Client: Which surface does this minibinder cover on the broad specificity phosphatase PhoE from Actinomycetes?

The target sequence is MTAQVTLVTPATSWEAPSAVLGADGPLDEAGRKAAGEAGAPRADRTWCGPEVRCRETAEALGVPGTAVAELAGWDLGEWRGRTRADLAAECPGDLEAWLTDPDAAPHGGESLTGLLARTGRWLDTVPAGHTVAVTDQALVRAAVVSALSLPARSFWLLDAAPLSATVLTARDGQWHLRCGSPSGDGS

The starting binder is SKEKIDELLKDIEKALDMRLIEFYEEILAVLKKKIKETDDEERRRRYKRIYKEERRRYEKLLKKTGLQ

Predicted starting complex, target first:
């Protein structure tokens, strides 16, 4: 069985001014323009996370997709809407635990281990063919860590810019990360 | 080979330590600003205590990574 997943991060939104954790909202004008100009990758099916920013990005790309609960971003519990700077001033020990202990959930939401497990279960459900999924950058980072069986803390070494594409391919029961984009493809 | 895997794991650990150093630098900068800006004496004293503790952890991490 051969499967390919292209994970696309959302375009920029009004609610993503610097460092606000878990913010969601409509795309800003620059983000909507960038998504419209980027265009849609070809796929057999298109899914998206349930967040407004994911749904609007998929629409702007021209691939309105089915919302999938398992593609939700990181459940950051009580930290949603706060900044990392505020958390650093108020509870630096909790913030440190979050960055260093994959099982910690100081916010009352999902631990990193929990996010990785949820993402891995979703990867196990991906059918043969090409799936495009518009989903939060945390989910994309988790997908790479889970797909490649990396140590959980490797999550913190991964970045996913807005509207970036990350390609995972499954062959013989094993996921591979495809590095390097062909010129002008954006896949 | 086991030797190549061990080298890769050391490189990953070093990269994670560098990211933690960046985290401490951010914490210290935020606390320094809060200490300067707050008018509440009880809160300022609390921020100073936290700053001192976080600075000690930061310096320990710098020493571990060979940046001291």
């Amino acid at each position: 069985m051969t499967a390919q997943v292209t994970l696309v991060t959302p375009a920029t939104s009004w609610e993503a001014p610097s460092a606000v954790l878990g913010a969601d909202g409509p795309l800003d004008e620059a983000g909507r323009k960038a998504a419209g100009e980027a265009g849609a990758p070809r796929a057999d099916r298109t899914w998206c996370g349930p967040e407004v920013r994911c749904r609007e990005t998929a629409e702007a790309l021209g691939v309105p997709g089915t919302a999938v609960a398992e593609l939700a971003g990181w459940d950051l519990g009580e930290w949603r809407g706060r900044t990392r700077a505020d958390l650093a001033a108020e509870c630096p020990g909790d913030l440190e635990a979050w960055l260093t202990d994959p099982d910690a959930a100081p916010h009352g939401g999902e631990s990193l281990t929990g996010l990785l497990a949820r993402t891995g279960r979703w990867l196990d459900t991906v059918p043969a063919g090409h799936t495009v999924a518009v989903t939060d950058q945390a989910l994309v980072r988790a997908a790479v860590v889970s797909a490649l069986s990396l140590p959980a803390r490797s999550f913190w070494l991964l970045d996913a810019a807005p509207l970036s594409a990350t390609v995972l391919t499954a062959r013989d029961g094993q996921w591979h990360l495809r590095c390097g984009s062909p010129s002008g493809d954006g896949s | 080979s086991k030797e190549k895997i061990d080298e890769l794991l050391k490189d990953i650990e070093k990269a994670l330590d560098m990211r933690l150093i960046e985290f401490y630098e951010e914490i210290l900068a935020v606390l320094k600003k809060k200490i300067k800006e707050t008018d509440d004496e009880e809160r300022r004293r609390r921020y100073k205590r936290i700053y001192k503790e976080e600075r000690r952890r930061y310096e320990k991490l710098l020493k571990k990574t060979g940046l001291q």

Consultant: It covers a mostly helical patch, from target Arg84 to Thr100 and around Arg153 to Leu157, where alanines, leucines and a proline lie among charged residues. Two binder helices face it. The structures are computed, so every effect on binding is a prediction rather than a measurement.

Client: What does p.Phe23Tyr do in the binder's first helix?

Consultant: It is expected to reduce affinity. Phe23 rests against target Leu95, Glu96 and Leu99. The added hydroxyl may suit those leucines poorly, but the mutant cannot be placed reliably, so its contacts are unknown.

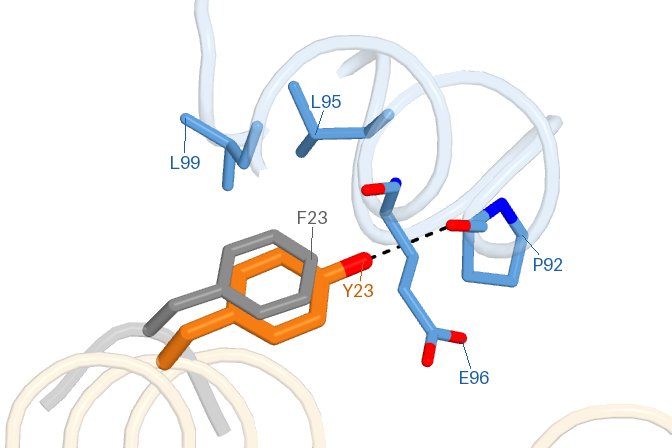
Close-up of p.Phe23Tyr near target Leu95, Glu96 and Leu99, with the old side chain gray, the new one orange and target residues blue. Here and below, any dashes link polar atoms that lie close in one sampled model; the description keeps to bonds found in a majority of the models.

Client: And p.Ile50Asn, in the second helix?

Consultant: This is expected to enhance affinity, and it carries forward. Asn50 keeps isoleucine's contact with target Pro92 and adds a hydrogen bond to the Ala89 backbone, which a hydrocarbon side chain cannot make. Binder Arg46 and Tyr47 also gain polar bonds to target Glu90.

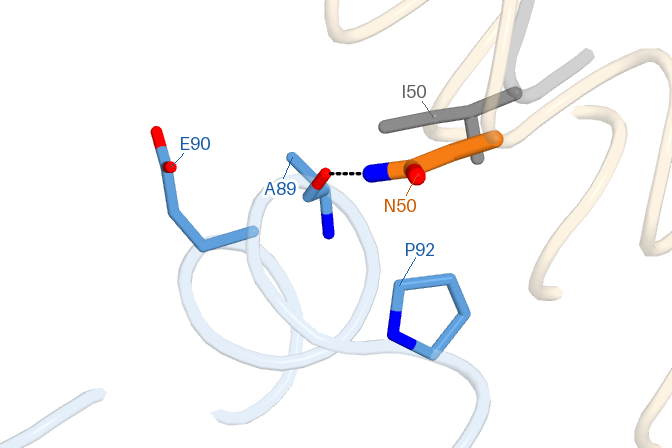
Position 50 in p.Ile50Asn, beside target Ala89, Glu90 and Pro92.

Client: What about p.Lys34Leu with p.Tyr47Leu?

Consultant: Expect reduced affinity against the best design so far. Both original residues touch target Ala89; Lys34 also pairs with Asp86, and Tyr47 hydrogen-bonds to Glu90. Leucines cannot supply those polar bonds, though the mutant's placement is uncertain and neither mutation can be singled out.

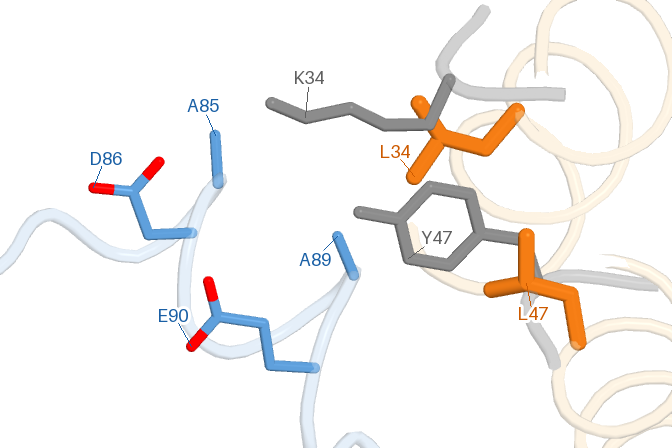
Mutations p.Lys34Leu and p.Tyr47Leu near target Asp86, Ala89 and Glu90.

Client: How does p.Glu26Leu fare?

Consultant: Affinity is expected to fall. Binder Glu26 forms a salt bridge with target Arg84. Losing that charge is a plausible cause, although no dependable bound arrangement emerges.

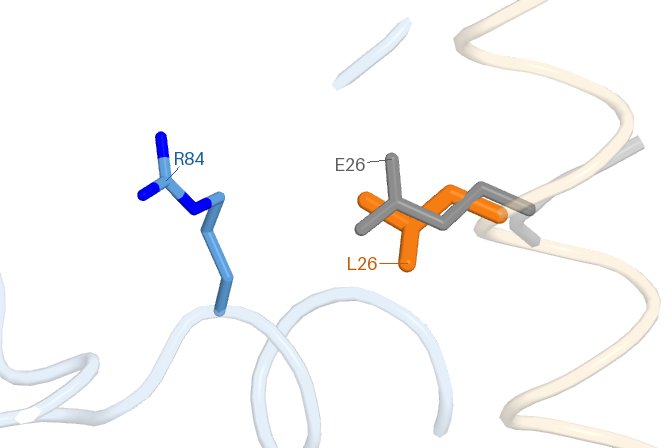
Mutation p.Glu26Leu with target Arg84.

Client: And p.Tyr24Lys?

Consultant: Predicted affinity is about unchanged, so Tyr24 stays. Its hydrogen bond and packing with target Glu96 give way to a lysine salt bridge, apparently an even trade. Binder Leu9 also reaches target Pro151.

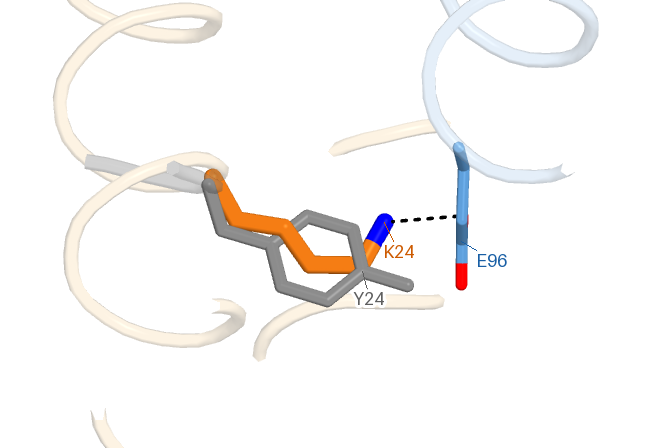
Mutation p.Tyr24Lys with target Glu96.

Client: Suppose p.Phe23Ala and p.Glu26Thr come together?

Consultant: The pair is expected to reduce affinity. Ala23 loses target Leu95 and only grazes Leu99, while Thr26 has no lasting contact to replace the Arg84 bridge. Binder Ile27 picks up Leu95, seemingly too little to compensate. Either loss could contribute.

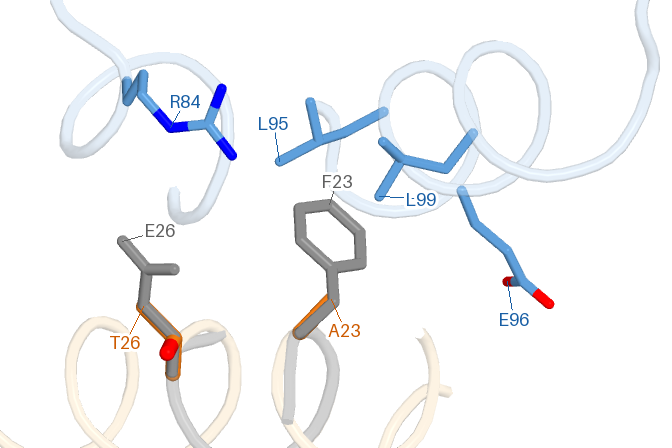
Mutations p.Phe23Ala and p.Glu26Thr near target Arg84, Leu95 and Leu99.

Client: What of p.Tyr24Ala plus p.Leu31Trp?

Consultant: A large reduction in affinity is expected. Alanine cannot keep Tyr24's hydrogen bond to target Glu96, and tryptophan may be too bulky where Leu31 meets target Ala89. With two mutations and no trustworthy placement, both explanations are tentative.

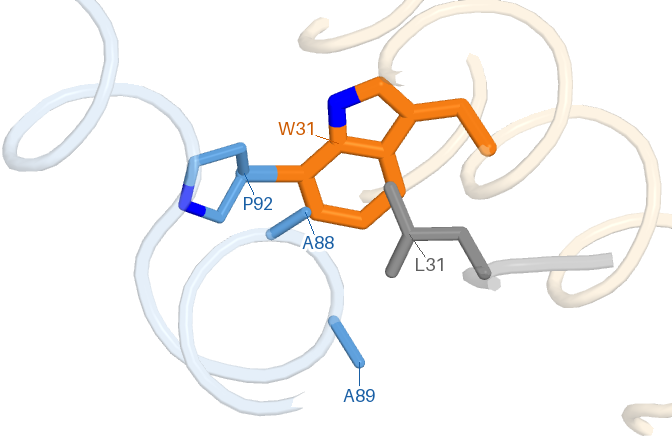
Mutation p.Leu31Trp near target Ala88, Ala89 and Pro92.

Client: What happens with p.Tyr47Lys?

Consultant: It is expected to reduce affinity sharply. Tyr47 lies against target Ala89 and Glu90 and hydrogen-bonds to the latter. Lysine could in principle pair with that acid, so the ring's shape may matter, but how this mutant sits is unresolved.

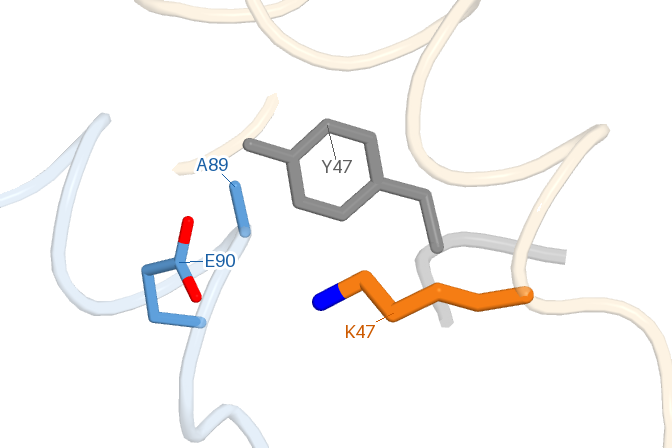
Mutant p.Tyr47Lys laid onto the earlier design's pose, with target Ala89 and Glu90.

Client: And p.Ile27Leu?

Consultant: Lower affinity is expected. Leu27 keeps target Pro92 and adds Ala88, while binder Phe23 gains Glu96 and binder Arg43 bridges to Glu90. These added contacts do not explain the decline.

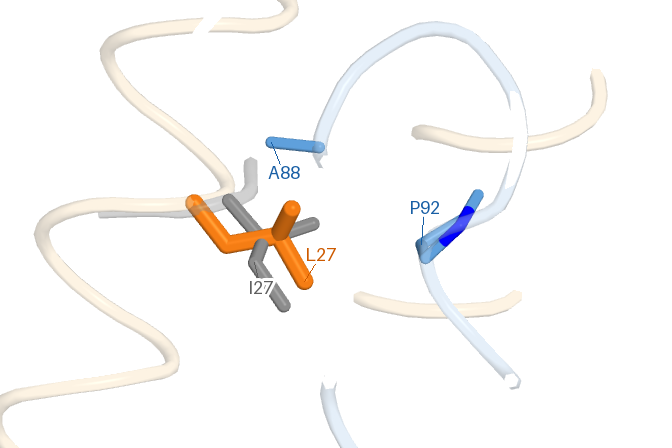
Mutation p.Ile27Leu beside target Ala88 and Pro92.

Client: How about p.Val30Ile with p.Lys34Arg?

Consultant: Together they are expected to enhance affinity, and both join the best design so far. The larger Ile30 extends from target Ala85 to Ala88. Arg34 retains lysine's Asp86 salt bridge and Ala89 contact, and binder Phe23 gains target Glu96. Fuller coverage of the alanines may help, but the credit cannot be divided.

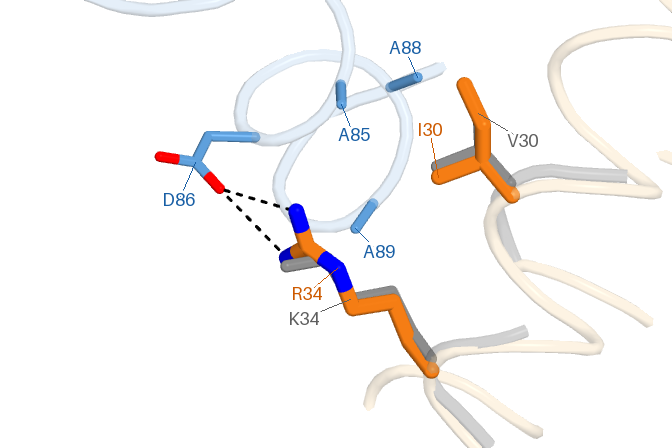
Mutations p.Val30Ile and p.Lys34Arg along target Ala85, Asp86, Ala88 and Ala89.

Client: And p.Leu20Lys with p.Glu26Lys?

Consultant: Affinity is expected to drop steeply. Lys20 still touches target Thr100, as leucine does, but Lys26 loses Arg84, despite which binder Glu13 gains a bridge to target Arg153. A positive charge near Arg84 is a reasonable suspect, though Lys20 may contribute.

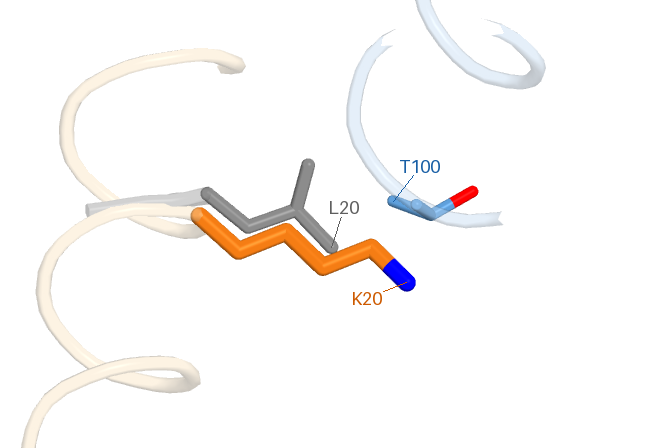
Mutation p.Leu20Lys with target Thr100.

Client: What does p.Ile27Val do?

Consultant: An enhancement in affinity is expected, so Val27 is kept. Isoleucine sits against target Pro92, whereas valine only brushes Pro92 and Ala88. The contacts offer no clear reason; given leucine's result, a smaller side chain may simply fit more easily.

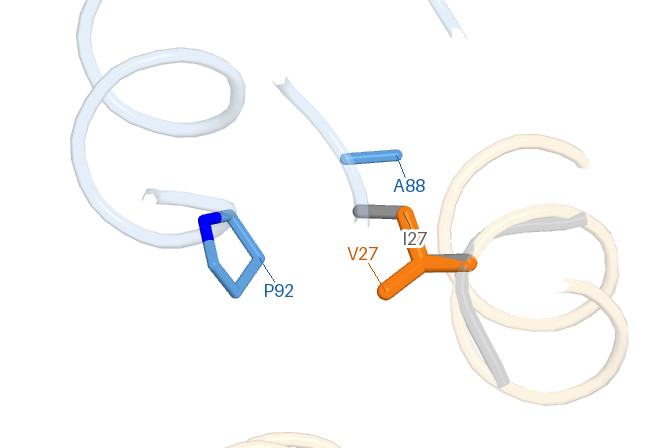
Mutation p.Ile27Val beside target Ala88 and Pro92.

Client: And p.Asn50Arg?

Consultant: This mutant is expected to reduce affinity greatly. Arg50 gives up the Ala89 backbone bond and the Pro92 contact, merely skimming target Ala89 and Glu90. Binder Tyr47 loses packing with Glu90, although binder Glu26 and Val27 gain some elsewhere. Arginine is probably too long to replace asparagine here.

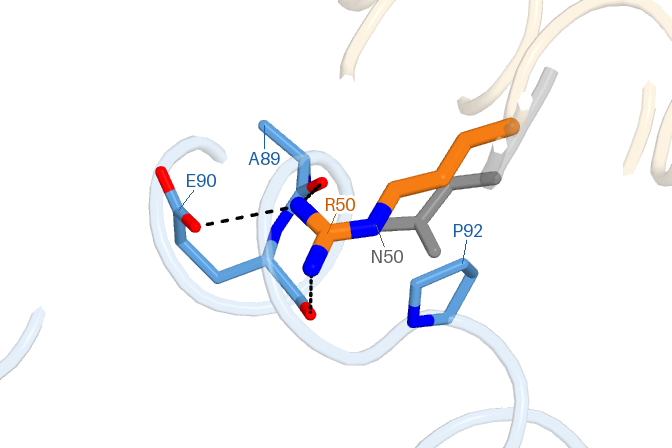
Mutation p.Asn50Arg near target Ala89, Glu90 and Pro92.

Client: What comes of p.Arg46Ile?

Consultant: Little change in affinity is expected, and Arg46 remains. Ile46 makes no consistent target contact, and Tyr47 loses packing with target Glu90. However, binder Arg43 takes over the salt bridge to Glu90, which may offset the loss.

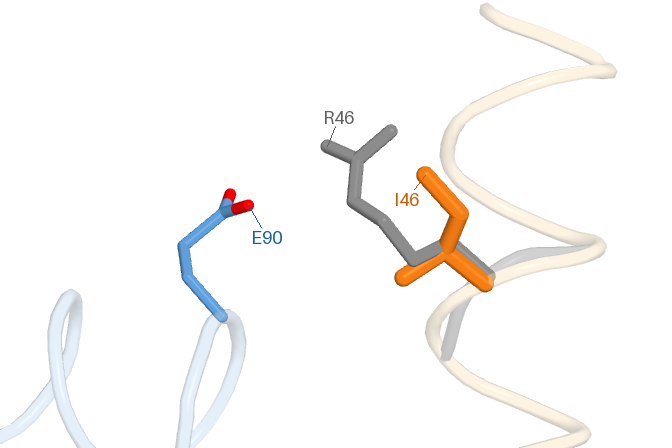
Mutation p.Arg46Ile with target Glu90.

Client: How does p.Ile30Met compare?

Consultant: It is expected to reduce affinity substantially. Both side chains touch target Ala85, so the contacts leave this unexplained. Flexible methionine may fit less snugly than a compact, branched residue.

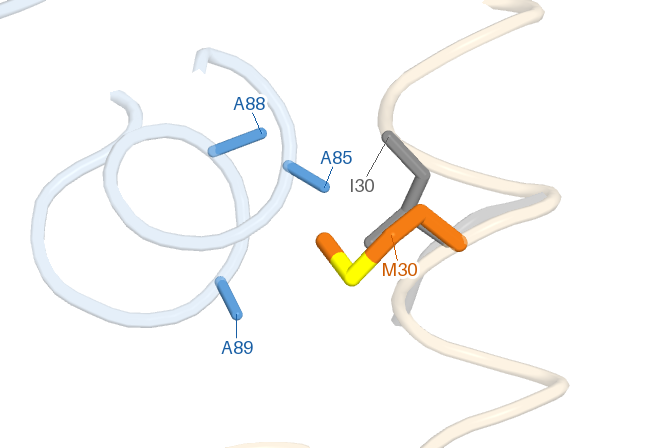
Mutation p.Ile30Met near target Ala85, Ala88 and Ala89.

Client: And p.Tyr47Asp?

Consultant: Expect a major reduction in affinity. Asp47 keeps none of tyrosine's hold on target Ala89 and Glu90, and binder Arg46 loses its Glu90 bridge. Repulsion between acids may contribute, but lysine also fares badly, pointing to the lost tyrosine itself.

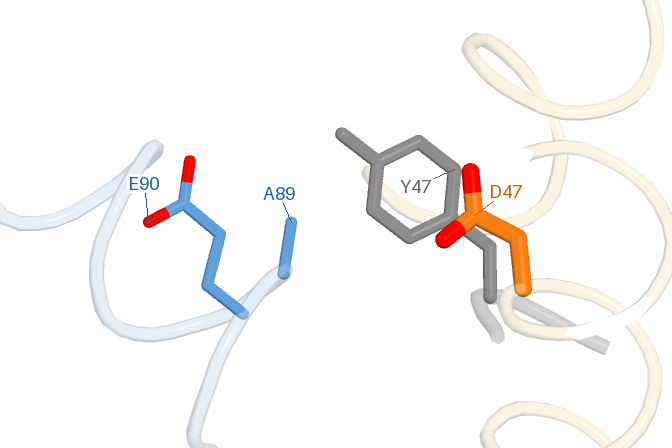
Mutation p.Tyr47Asp near target Ala89 and Glu90.

Client: What about p.Glu54Phe?

Consultant: It is expected to enhance affinity, giving a new best design so far. Glu54 touches target Pro92 but puts a negative charge near Glu96. Phe54 lies against both, probably relieving repulsion while adding nonpolar contact. Binder Glu26 and Val27 also settle against target Arg84 and Pro92, respectively.

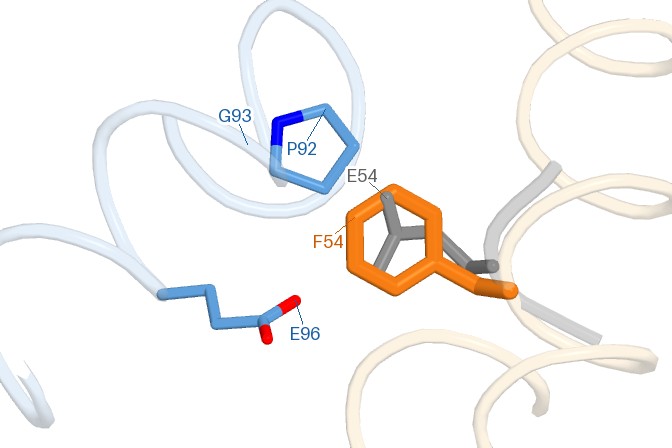
Mutation p.Glu54Phe near target Pro92, Gly93 and Glu96.

Client: And p.Phe23Ile?

Consultant: Affinity is expected to fall markedly. Ile23 retains target Leu99 but loses Leu95 and Glu96, and binder Val27 loses Pro92, despite extra packing by binder Ile30 and Arg57. Being nonpolar seems insufficient without the ring's reach.

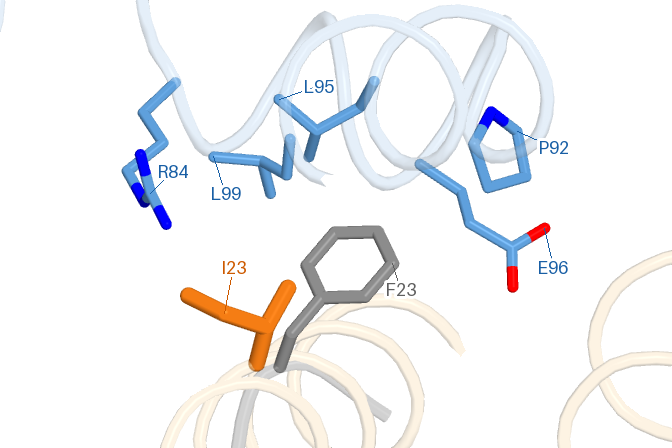
Mutation p.Phe23Ile near target Leu95, Glu96 and Leu99.

Client: Which design is best overall?

Consultant: The one combining p.Ile27Val, p.Val30Ile, p.Lys34Arg, p.Ile50Asn and p.Glu54Phe. It is expected to enhance affinity greatly over the start, and its interface is modeled with confidence.

Its sequence is SKEKIDELLKDIEKALDMRLIEFYEEVLAILKKRIKETDDEERRRRYKRNYKEFRRRYEKLLKKTGLQ

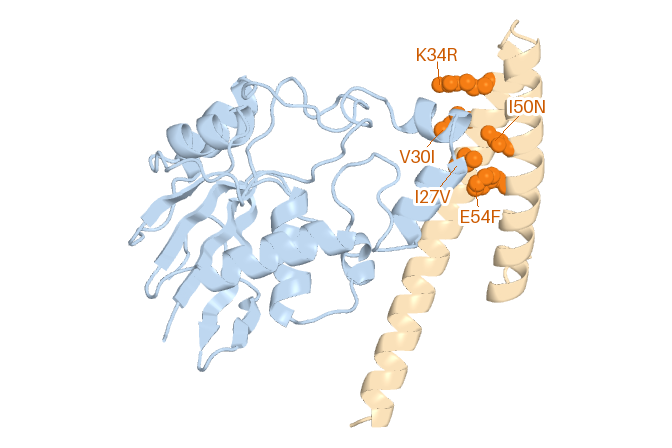
The whole final complex, with the target pale blue, the binder pale orange and side chains that differ from the start as orange spheres.

Client: So what does this target want from a binder?

Consultant: The predictions favor phenylalanine at binder position 23 against target Leu95 and Leu99, and at 54 over Pro92 and Glu96. They favor compact, branched residues at 27 and 30, along Pro92 and the alanines. Binder Ala15, Leu16, Leu20 and Leu31 add nonpolar contact, though none is varied alone.

Among polar contacts, they favor binder Asn50 for the Ala89 backbone, Tyr47 for Glu90, Glu26 for Arg84 and a positive residue at 34 for Asp86. Binder Arg57 pairs with Glu96 throughout its appearances in the starting and final designs, while positions 24 and 46 each tolerate the one substitution tried alone.

The predictions argue against like charges near target Arg84 or Glu96, leucine at 27, methionine at 30, arginine at 50, and replacing binder Phe23, Glu26 or Tyr47.